# Side-chain substitutions in a minibinder against a Streptomyces SH3b domain-containing protein

A surface that mixes aromatic rings with polar and charged groups poses two problems at once: a binder has to cover the nonpolar faces while leaving the polar groups with partners or with access to water. The site considered here, on an SH3b domain-containing protein from Streptomyces, presented such a mixture across its strands and loops. The starting design was a helical minibinder of 70 residues. All structures and effects on binding came from calculation, and none from experiment.

Target sequence: MLAGGTTAPAQAASEGAGASVSSAPSNQSVIVAVEGWTTALRSGDPVRSTYSSSGSVLWRTAYEGQSLHYYAKKTNQSGNVWYQLDSPRWGWIYCGNVAAPC

Starting design: MDELERFAGKETYTAEELEEIQNLIGERLAARDQEAATEFARKVARLIREGDLEGLNRLFREKLEAFAAE

Predicted starting complex, target first:
């Protein structure tokens, strides 16, 4: 573990990098940059063009345990968390269909 | 075309605008070729990881212009 500044590089990067998300005072609907791997809970779970169950289905998970990589998440206006995937294919998947936190 | 006009003339986008633009672009790419949408998403993910906001703005403007030229 490096001694010294816990956030030494961060002080230069500053909070402004994310467009200051407007200091997120209301936070009603903000995509959060998160990254990680998770797995599909079932085959056939829809992966959609947006973070809503009304979004067009782009593709479906192939099998239980399929590895999925996400790079963002969003809590939509209904309070539902969705993960944005870039592997194996792009799309939004509802948190109830993956092993990631819901 | 009308969606592109909402964002015309801007050099930078707010976080909410970036969300909306990303979804618009992804949806249009996926309608043609899911692989293209996936490649775009991986570029976006990388730029976010690097904190490269200028790169994100440029990528989105380029894609919007490409769609407008079609």
């Amino acid at each position: 573990m490096l001694a010294g500044g816990t956030t030494a590089p961060a002080q230069a990067a500053s909070e402004g990098a994310g467009a200051s998300v407007s200091s997120a005072p209301s936070n009603q609907s903000v995509i959060v940059a998160v990254e990680g791997w998770t797995t599909a809970l079932r085959s056939g779970d829809p992966v959609r063009s947006t973070y809503s169950s009304s979004g067009s289905v782009l593709w479906r998970t192939a099998y239980e345990g399929q590895s999925l990589h996400y790079y963002a998440k969003k809590t939509n206006q209904s309070g539902n968390v969705w993960y944005q995937l870039d592997s194996p294919r792009w799309g939004w998947i509802y948190c109830g269909n993956v092993a990631a936190p819901c | 075309m009308d969606e592109l006009e909402r964002f015309a003339g801007k050099e930078t986008y707010t976080a909410e605008e970036l969300e909306e633009i990303q979804n618009l672009i992804g949806e249009r790419l996926a309608a043609r070729d899911q692989e293209a949408a996936t490649e775009f998403a991986r570029k976006v993910a990388r730029l976010i990881r690097e904190g490269d906001l200028e790169g994100l703005n440029r990528l989105f403007r380029e894609k919007l212009e490409a769609f407008a030229a079609e």

The binder met the target through its second and third helices. Each candidate carried one substitution, chosen by a script, and was made from and compared with the best design so far.

## Helices 2 and 3 at the aromatic surface

Ile48Val shortened a helix 3 side chain that had rested against target Tyr71. The candidate was predicted to bind worse, and isoleucine was retained. Valine no longer packed against the tyrosine and only grazed target Ala33, suggesting that it was too short to cover the ring from this position.

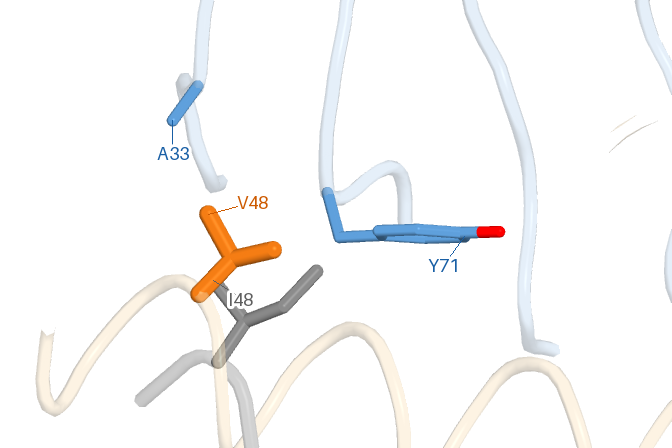
Ile48Val beside target Ala33 and Tyr71, with the old side chain in gray, the new one in orange and target residues in blue. Here and below, any dashes link polar atoms that lie close in one sampled model; the text follows the consensus of the predictions, so the two can differ.

Gly26Trp placed an indole ring on helix 2, where glycine had made only faint contact with target Trp90. The calculation strongly disfavored it. The new ring packed against Trp90, but the binder shifted. Binder Gln22 lost its hydrogen bonds to target Tyr71 and Gln84, and binder Asn23 exchanged its bond to target Trp92 for one to Tyr51. There was probably too little room for so large a group in the original pose.

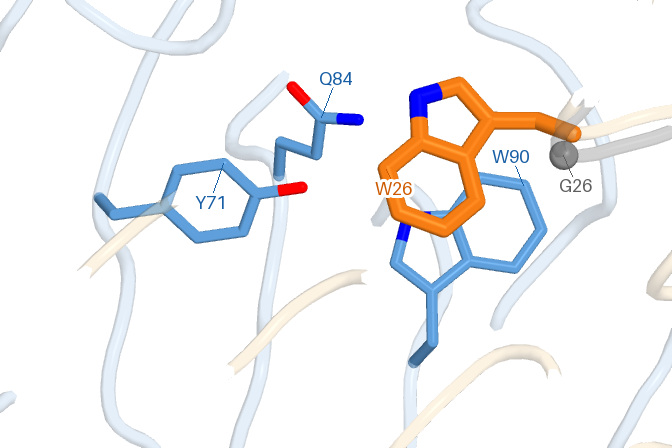
Gly26Trp with target Tyr71, Gln84 and Trp90, the old binder superimposed on the new pose.

In Asn23Thr, the residue replaced was a helix 2 asparagine hydrogen-bonded to target Trp92. By the model, this candidate was less likely to bind. Threonine merely brushed target Ser49, Thr50, Tyr51, Gln84, Trp90 and Trp92, and binder Ile48 lost its packing against target Tyr71. In this setting, the shorter side chain apparently could not reproduce the amide's hydrogen bond.

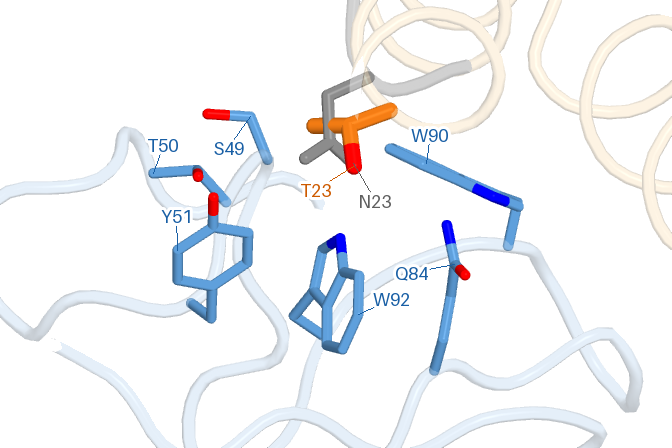
Asn23Thr among target Ser49, Thr50, Tyr51, Gln84, Trp90 and Trp92.

Ala30Ile enlarged a helix 2 residue whose methyl group lay against target Leu58 and Trp90. Predicted binding was much worse. Isoleucine kept only the Leu58 contact, and the pose moved. Binder Glu19 and Asn23 gained contacts along target Ser49 to Tyr51, while binder Gln34, Ala37 and Thr38 lost contacts with the target loop bearing Arg89 and Trp90. The branched side chain may have levered helix 3 away from that loop.

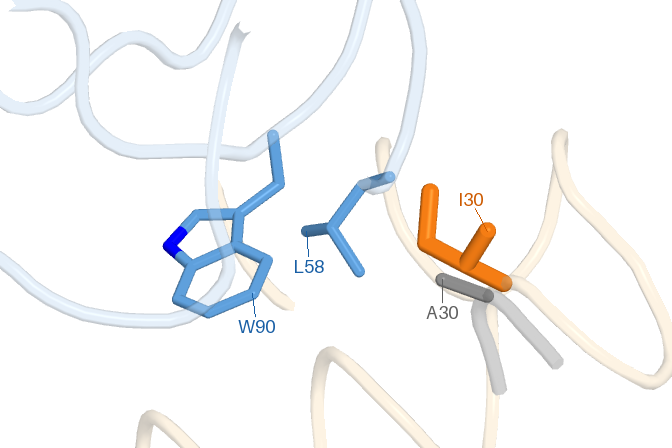
Ala30Ile next to target Leu58 and Trp90.

## The periphery of the interface

Ala15Ile, made like the preceding candidates from the starting design, altered a position early in helix 2 that had no stable contact with the target. Predicted binding was essentially unchanged, and the substitution was not kept. Isoleucine just reached target Val30, probably burying too little surface to matter.

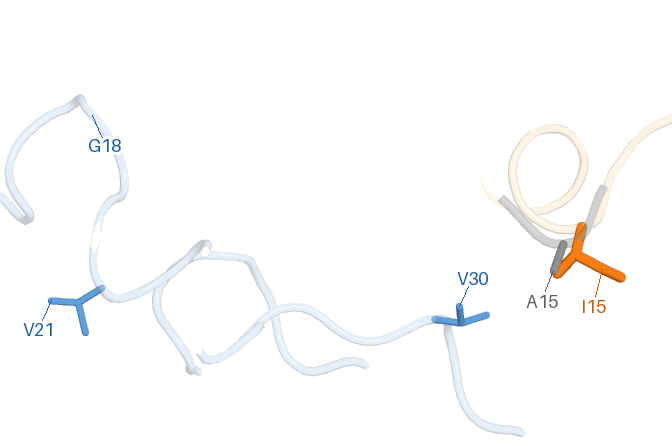
Ala15Ile with target Gly18, Val21 and Val30.

Leu53Phe introduced an aromatic ring in helix 4, where leucine had made no lasting contact with the target. The calculation neither favored nor disfavored it, so leucine stayed. Phenylalanine also found no steady partner, consistent with a position outside the binding face.

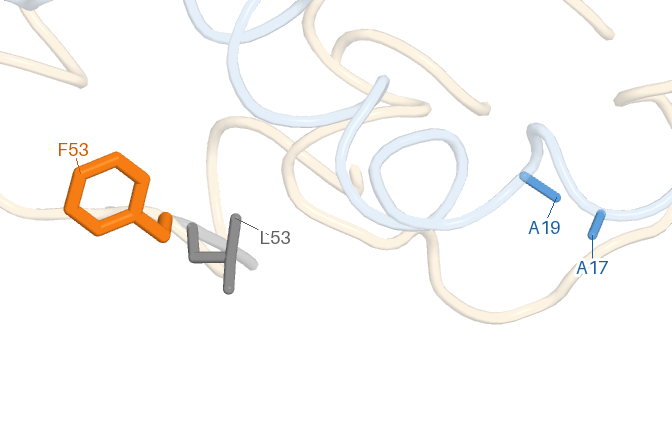
Leu53Phe with target Ala17 and Ala19.

## Around target Asp86 and Trp90

Arg42Lys exchanged one positive residue for another in helix 3. Arginine had packed against target Asp86 and hydrogen-bonded to its backbone. The lysine candidate was predicted to bind worse. Both interactions survived, although binder Ile48 no longer packed against target Tyr71. The contacts at position 42 itself did not explain the result, and a small change in how the helix sat was only a possibility.

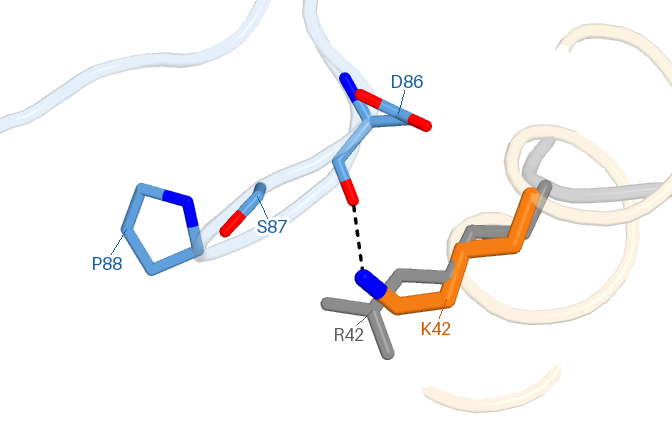
Arg42Lys beside target Asp86, Ser87 and Pro88.

Ala41Ile added bulk to a helix 3 residue in contact with target Tyr71, Asp86 and Trp90. The model made this candidate far less likely to bind. Isoleucine still met both rings but lost Asp86. Binder Ala30 and Ala37 came away from target Trp90, and Ala30 from target Leu58 as well. New contacts from binder Asn23 to target Thr50 and from binder Glu27 to target Ser56 did not compensate. The larger residue probably acted as a wedge, holding its small neighbors off the surface.

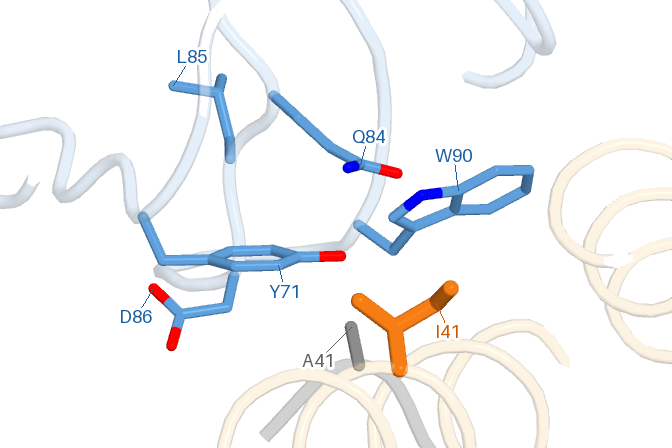
Ala41Ile among target Tyr71, Gln84, Leu85, Asp86 and Trp90.

Gly26Asp put a carboxylate at the helix 2 position that had lightly touched target Trp90. The candidate was predicted to bind about as well as the starting design and was not carried forward. Aspartate packed against Trp90 and hydrogen-bonded to target Gln84. However, binder Glu19, Gln22 and Asn23 lost hydrogen bonds to the target's Ile31 backbone, Tyr71 and Trp92, respectively. The gains and losses appeared to cancel.

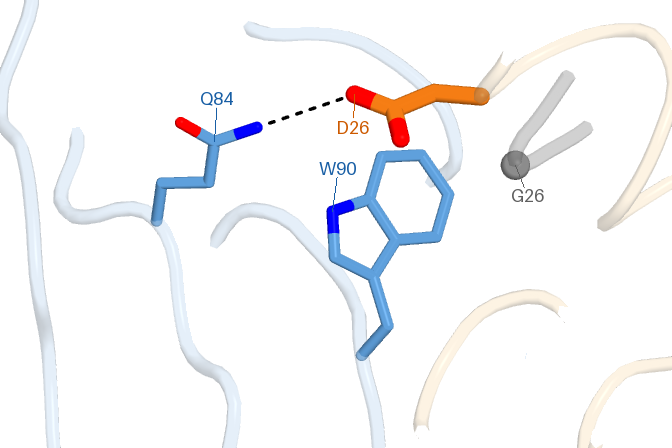
Gly26Asp next to target Gln84 and Trp90.

Glu27Ala removed an acidic helix 2 side chain that had lain against target Ser49 and formed a hydrogen bond with it. This made no appreciable difference to predicted binding, and glutamate was retained. Alanine only skimmed target Ser49 and Trp90. The lost bond was probably worth little, as is common where water can satisfy both partners.

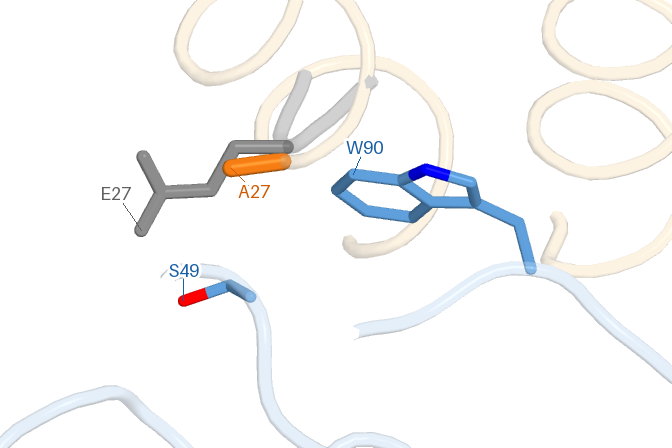
Glu27Ala with target Ser49 and Trp90.

Gly26Ala added a single methyl group where glycine had scarcely met target Trp90. The calculation favored this candidate, which became the best design so far. Alanine packed against the indole with no loss of contacts elsewhere. A methyl seemed to fill the available space without disturbing the nearby hydrogen bonds, as both tryptophan and aspartate had done. Alanine's greater helix propensity relative to glycine may also have contributed.

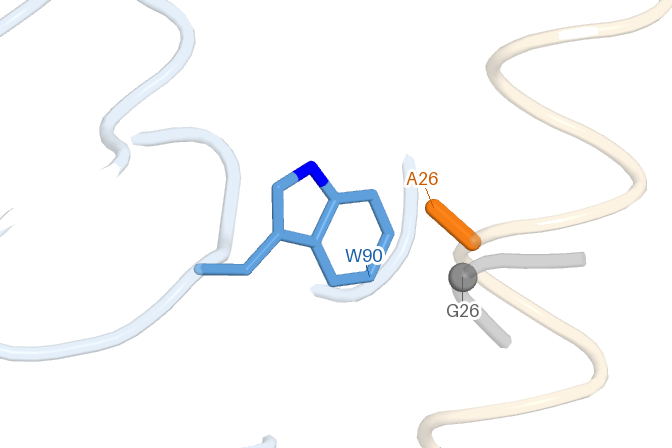
Gly26Ala beside target Trp90.

## The target segment from Val30 to Ala33

Ala15Val was made in the design carrying Ala26, where binder Ala15 lightly touched target Ile31. By the model, it was about equally likely to bind, and alanine remained. Valine packed against target Val30, and binder Asn23 against target Trp90. Meanwhile, binder Ala41 lost its contact with target Asp86, and binder Arg42 its hydrogen bond to the backbone of target Pro88. As with isoleucine, extra nonpolar surface here seemed to bring no net benefit.

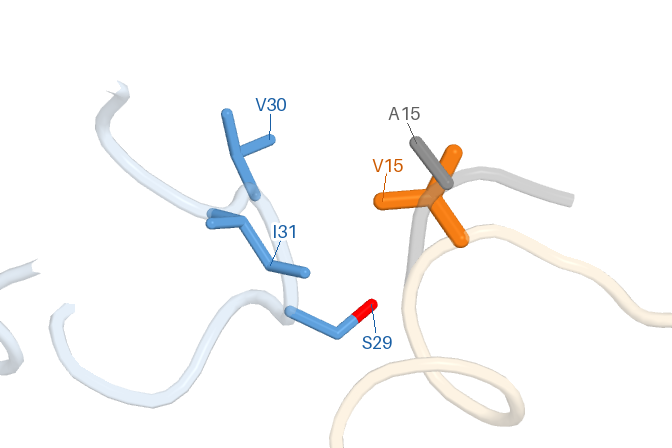
Ala15Val alongside target Ser29, Val30 and Ile31.

Glu19Leu replaced a helix 2 glutamate that had packed against target Ser29 and Ile31 and formed a salt bridge with target Lys74. The candidate was predicted to bind better, and Leu19 was carried forward with Ala26. Leucine lay along target Ile31, Val32 and Ala33. Binder Glu16 now met target Val30, and binder Asn23 gained packing against target Ile31 and a hydrogen bond to target Gln84. Binder Glu27 and Ala30 lost their packing against target Ser49 and Leu58, respectively. Covering this nonpolar stretch probably outweighed those losses and that of the salt bridge.

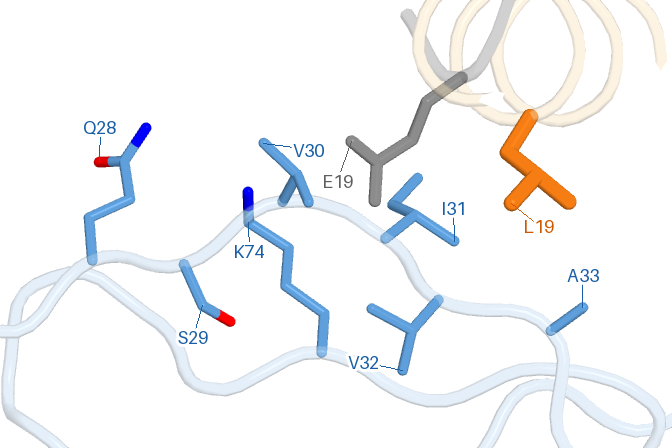
Glu19Leu with target Gln28, Ser29, Val30, Ile31, Val32, Ala33 and Lys74.

## Along helix 2 and the preceding loop

Ala31Leu lengthened a binder residue late in helix 2 that had no persistent target contact. The calculation was indifferent to the substitution, which was dropped. Leucine likewise failed to engage the target, so its added hydrophobic surface presumably had nothing to cover.

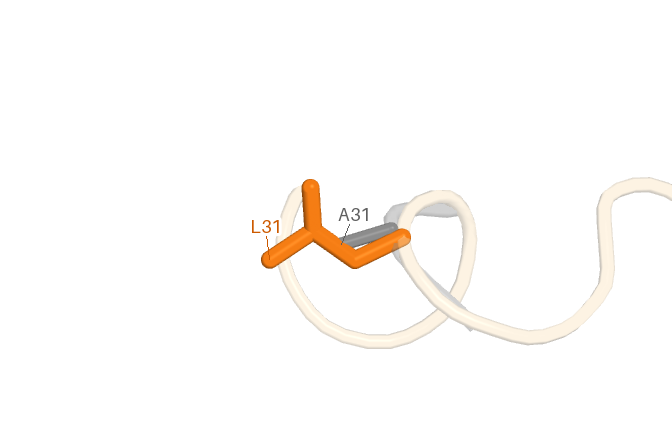
Ala31Leu on the binder, with no target residue near enough to be drawn.

Glu27Ala was then made in the design carrying Leu19 and Ala26, where the glutamate had only glancing contact with target Ser49 and Trp90. Predicted binding stayed about the same, and the substitution was not adopted. Alanine packed against Trp90, and binder Ala30 regained target Leu58. These contacts apparently added little, and in neither background did the carboxylate seem necessary.

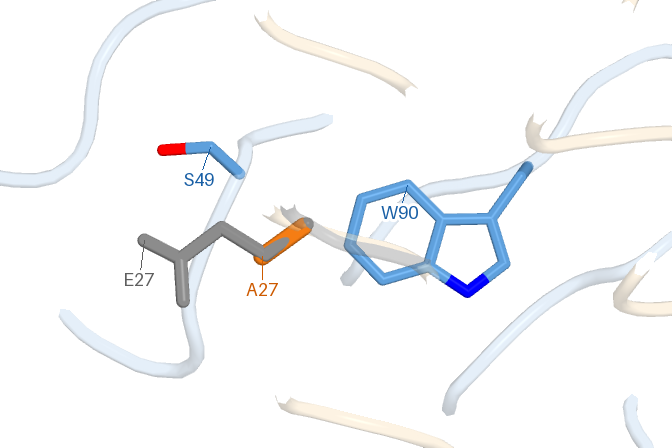
Glu27Ala near target Ser49 and Trp90.

Tyr13Trp enlarged an aromatic residue in the binder loop before helix 2, where tyrosine had no steady contact with the target. By the model, this candidate was more likely to bind, and it became the best design so far. Tryptophan made no steady target contact either, so the interface contacts did not account for the gain. An effect on the binder's own packing was conceivable but not demonstrated.

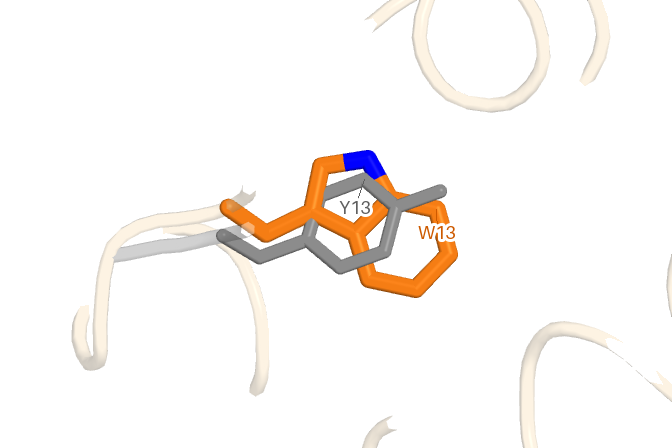
Tyr13Trp on the binder, with no target residue within drawing range.

Asn23Thr was introduced into the design carrying Trp13, Leu19 and Ala26. Here the asparagine packed against target Ile31 and Trp92 and hydrogen-bonded to target Gln84 and Trp92. The candidate was predicted to bind about equally well, and asparagine was kept. Threonine preserved both hydrogen bonds and the Ile31 contact, losing only the packing against Trp92. The same substitution had been disfavored in the starting design, so the intervening changes may have seated helix 2 where a shorter polar group could reach its partners.

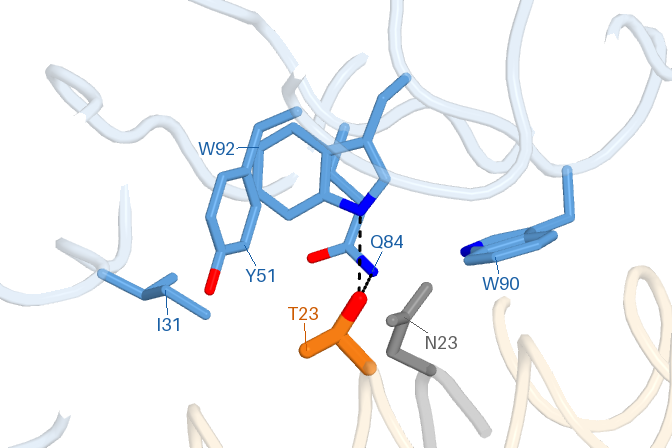
Asn23Thr among target Ile31, Tyr51, Gln84, Trp90 and Trp92.

## The interface as a whole

The best design overall combined Tyr13Trp, Glu19Leu and Gly26Ala. It was predicted to bind much better than the starting design, and its interface was modelled with confidence.

Final design: MDELERFAGKETWTAEELLEIQNLIAERLAARDQEAATEFARKVARLIREGDLEGLNRLFREKLEAFAAE

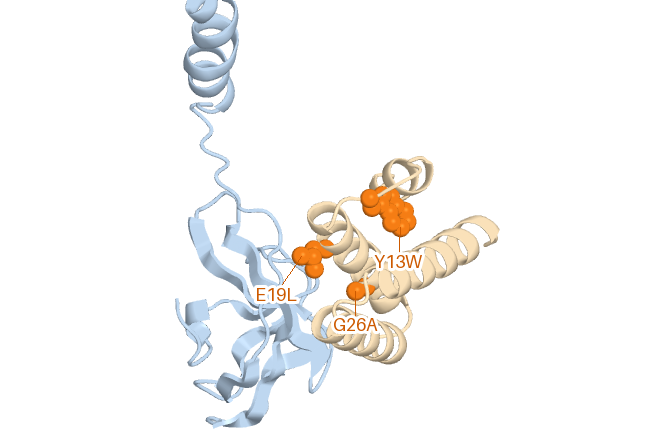
The final complex, with the target in pale blue, the binder in pale orange and the side chains that differ from the start as orange spheres.

The predictions favored small nonpolar side chains around target Trp90, supplied by binder Ala26, Ala30, Ala37 and Ala41, and a hydrophobic residue such as leucine at binder position 19, against target Ile31 to Ala33. Binder Ala41, Val44 and Ala45 covered target Tyr71.

Polar contacts surrounded this packing. Binder Gln22 hydrogen-bonded to target Tyr71 and Gln84, and position 23 to target Gln84 and Trp92, with asparagine the safer choice across backgrounds. Binder Gln34, Thr38 and Arg42 bonded to the target backbone between Asp86 and Trp90, and binder Arg49 paired with target Glu35. Of these polar positions, only 23 and 42 were varied.

The calculation also preferred tryptophan at binder position 13, for unclear reasons, and was insensitive to the substitutions tried at 15, 27, 31 and 53. It disfavored lysine at 42 and valine at 48 in the starting design. Above all, the predictions argued against bulky residues at 26, 30 and 41, where the helices approached target Trp90 and alanine was the best residue examined.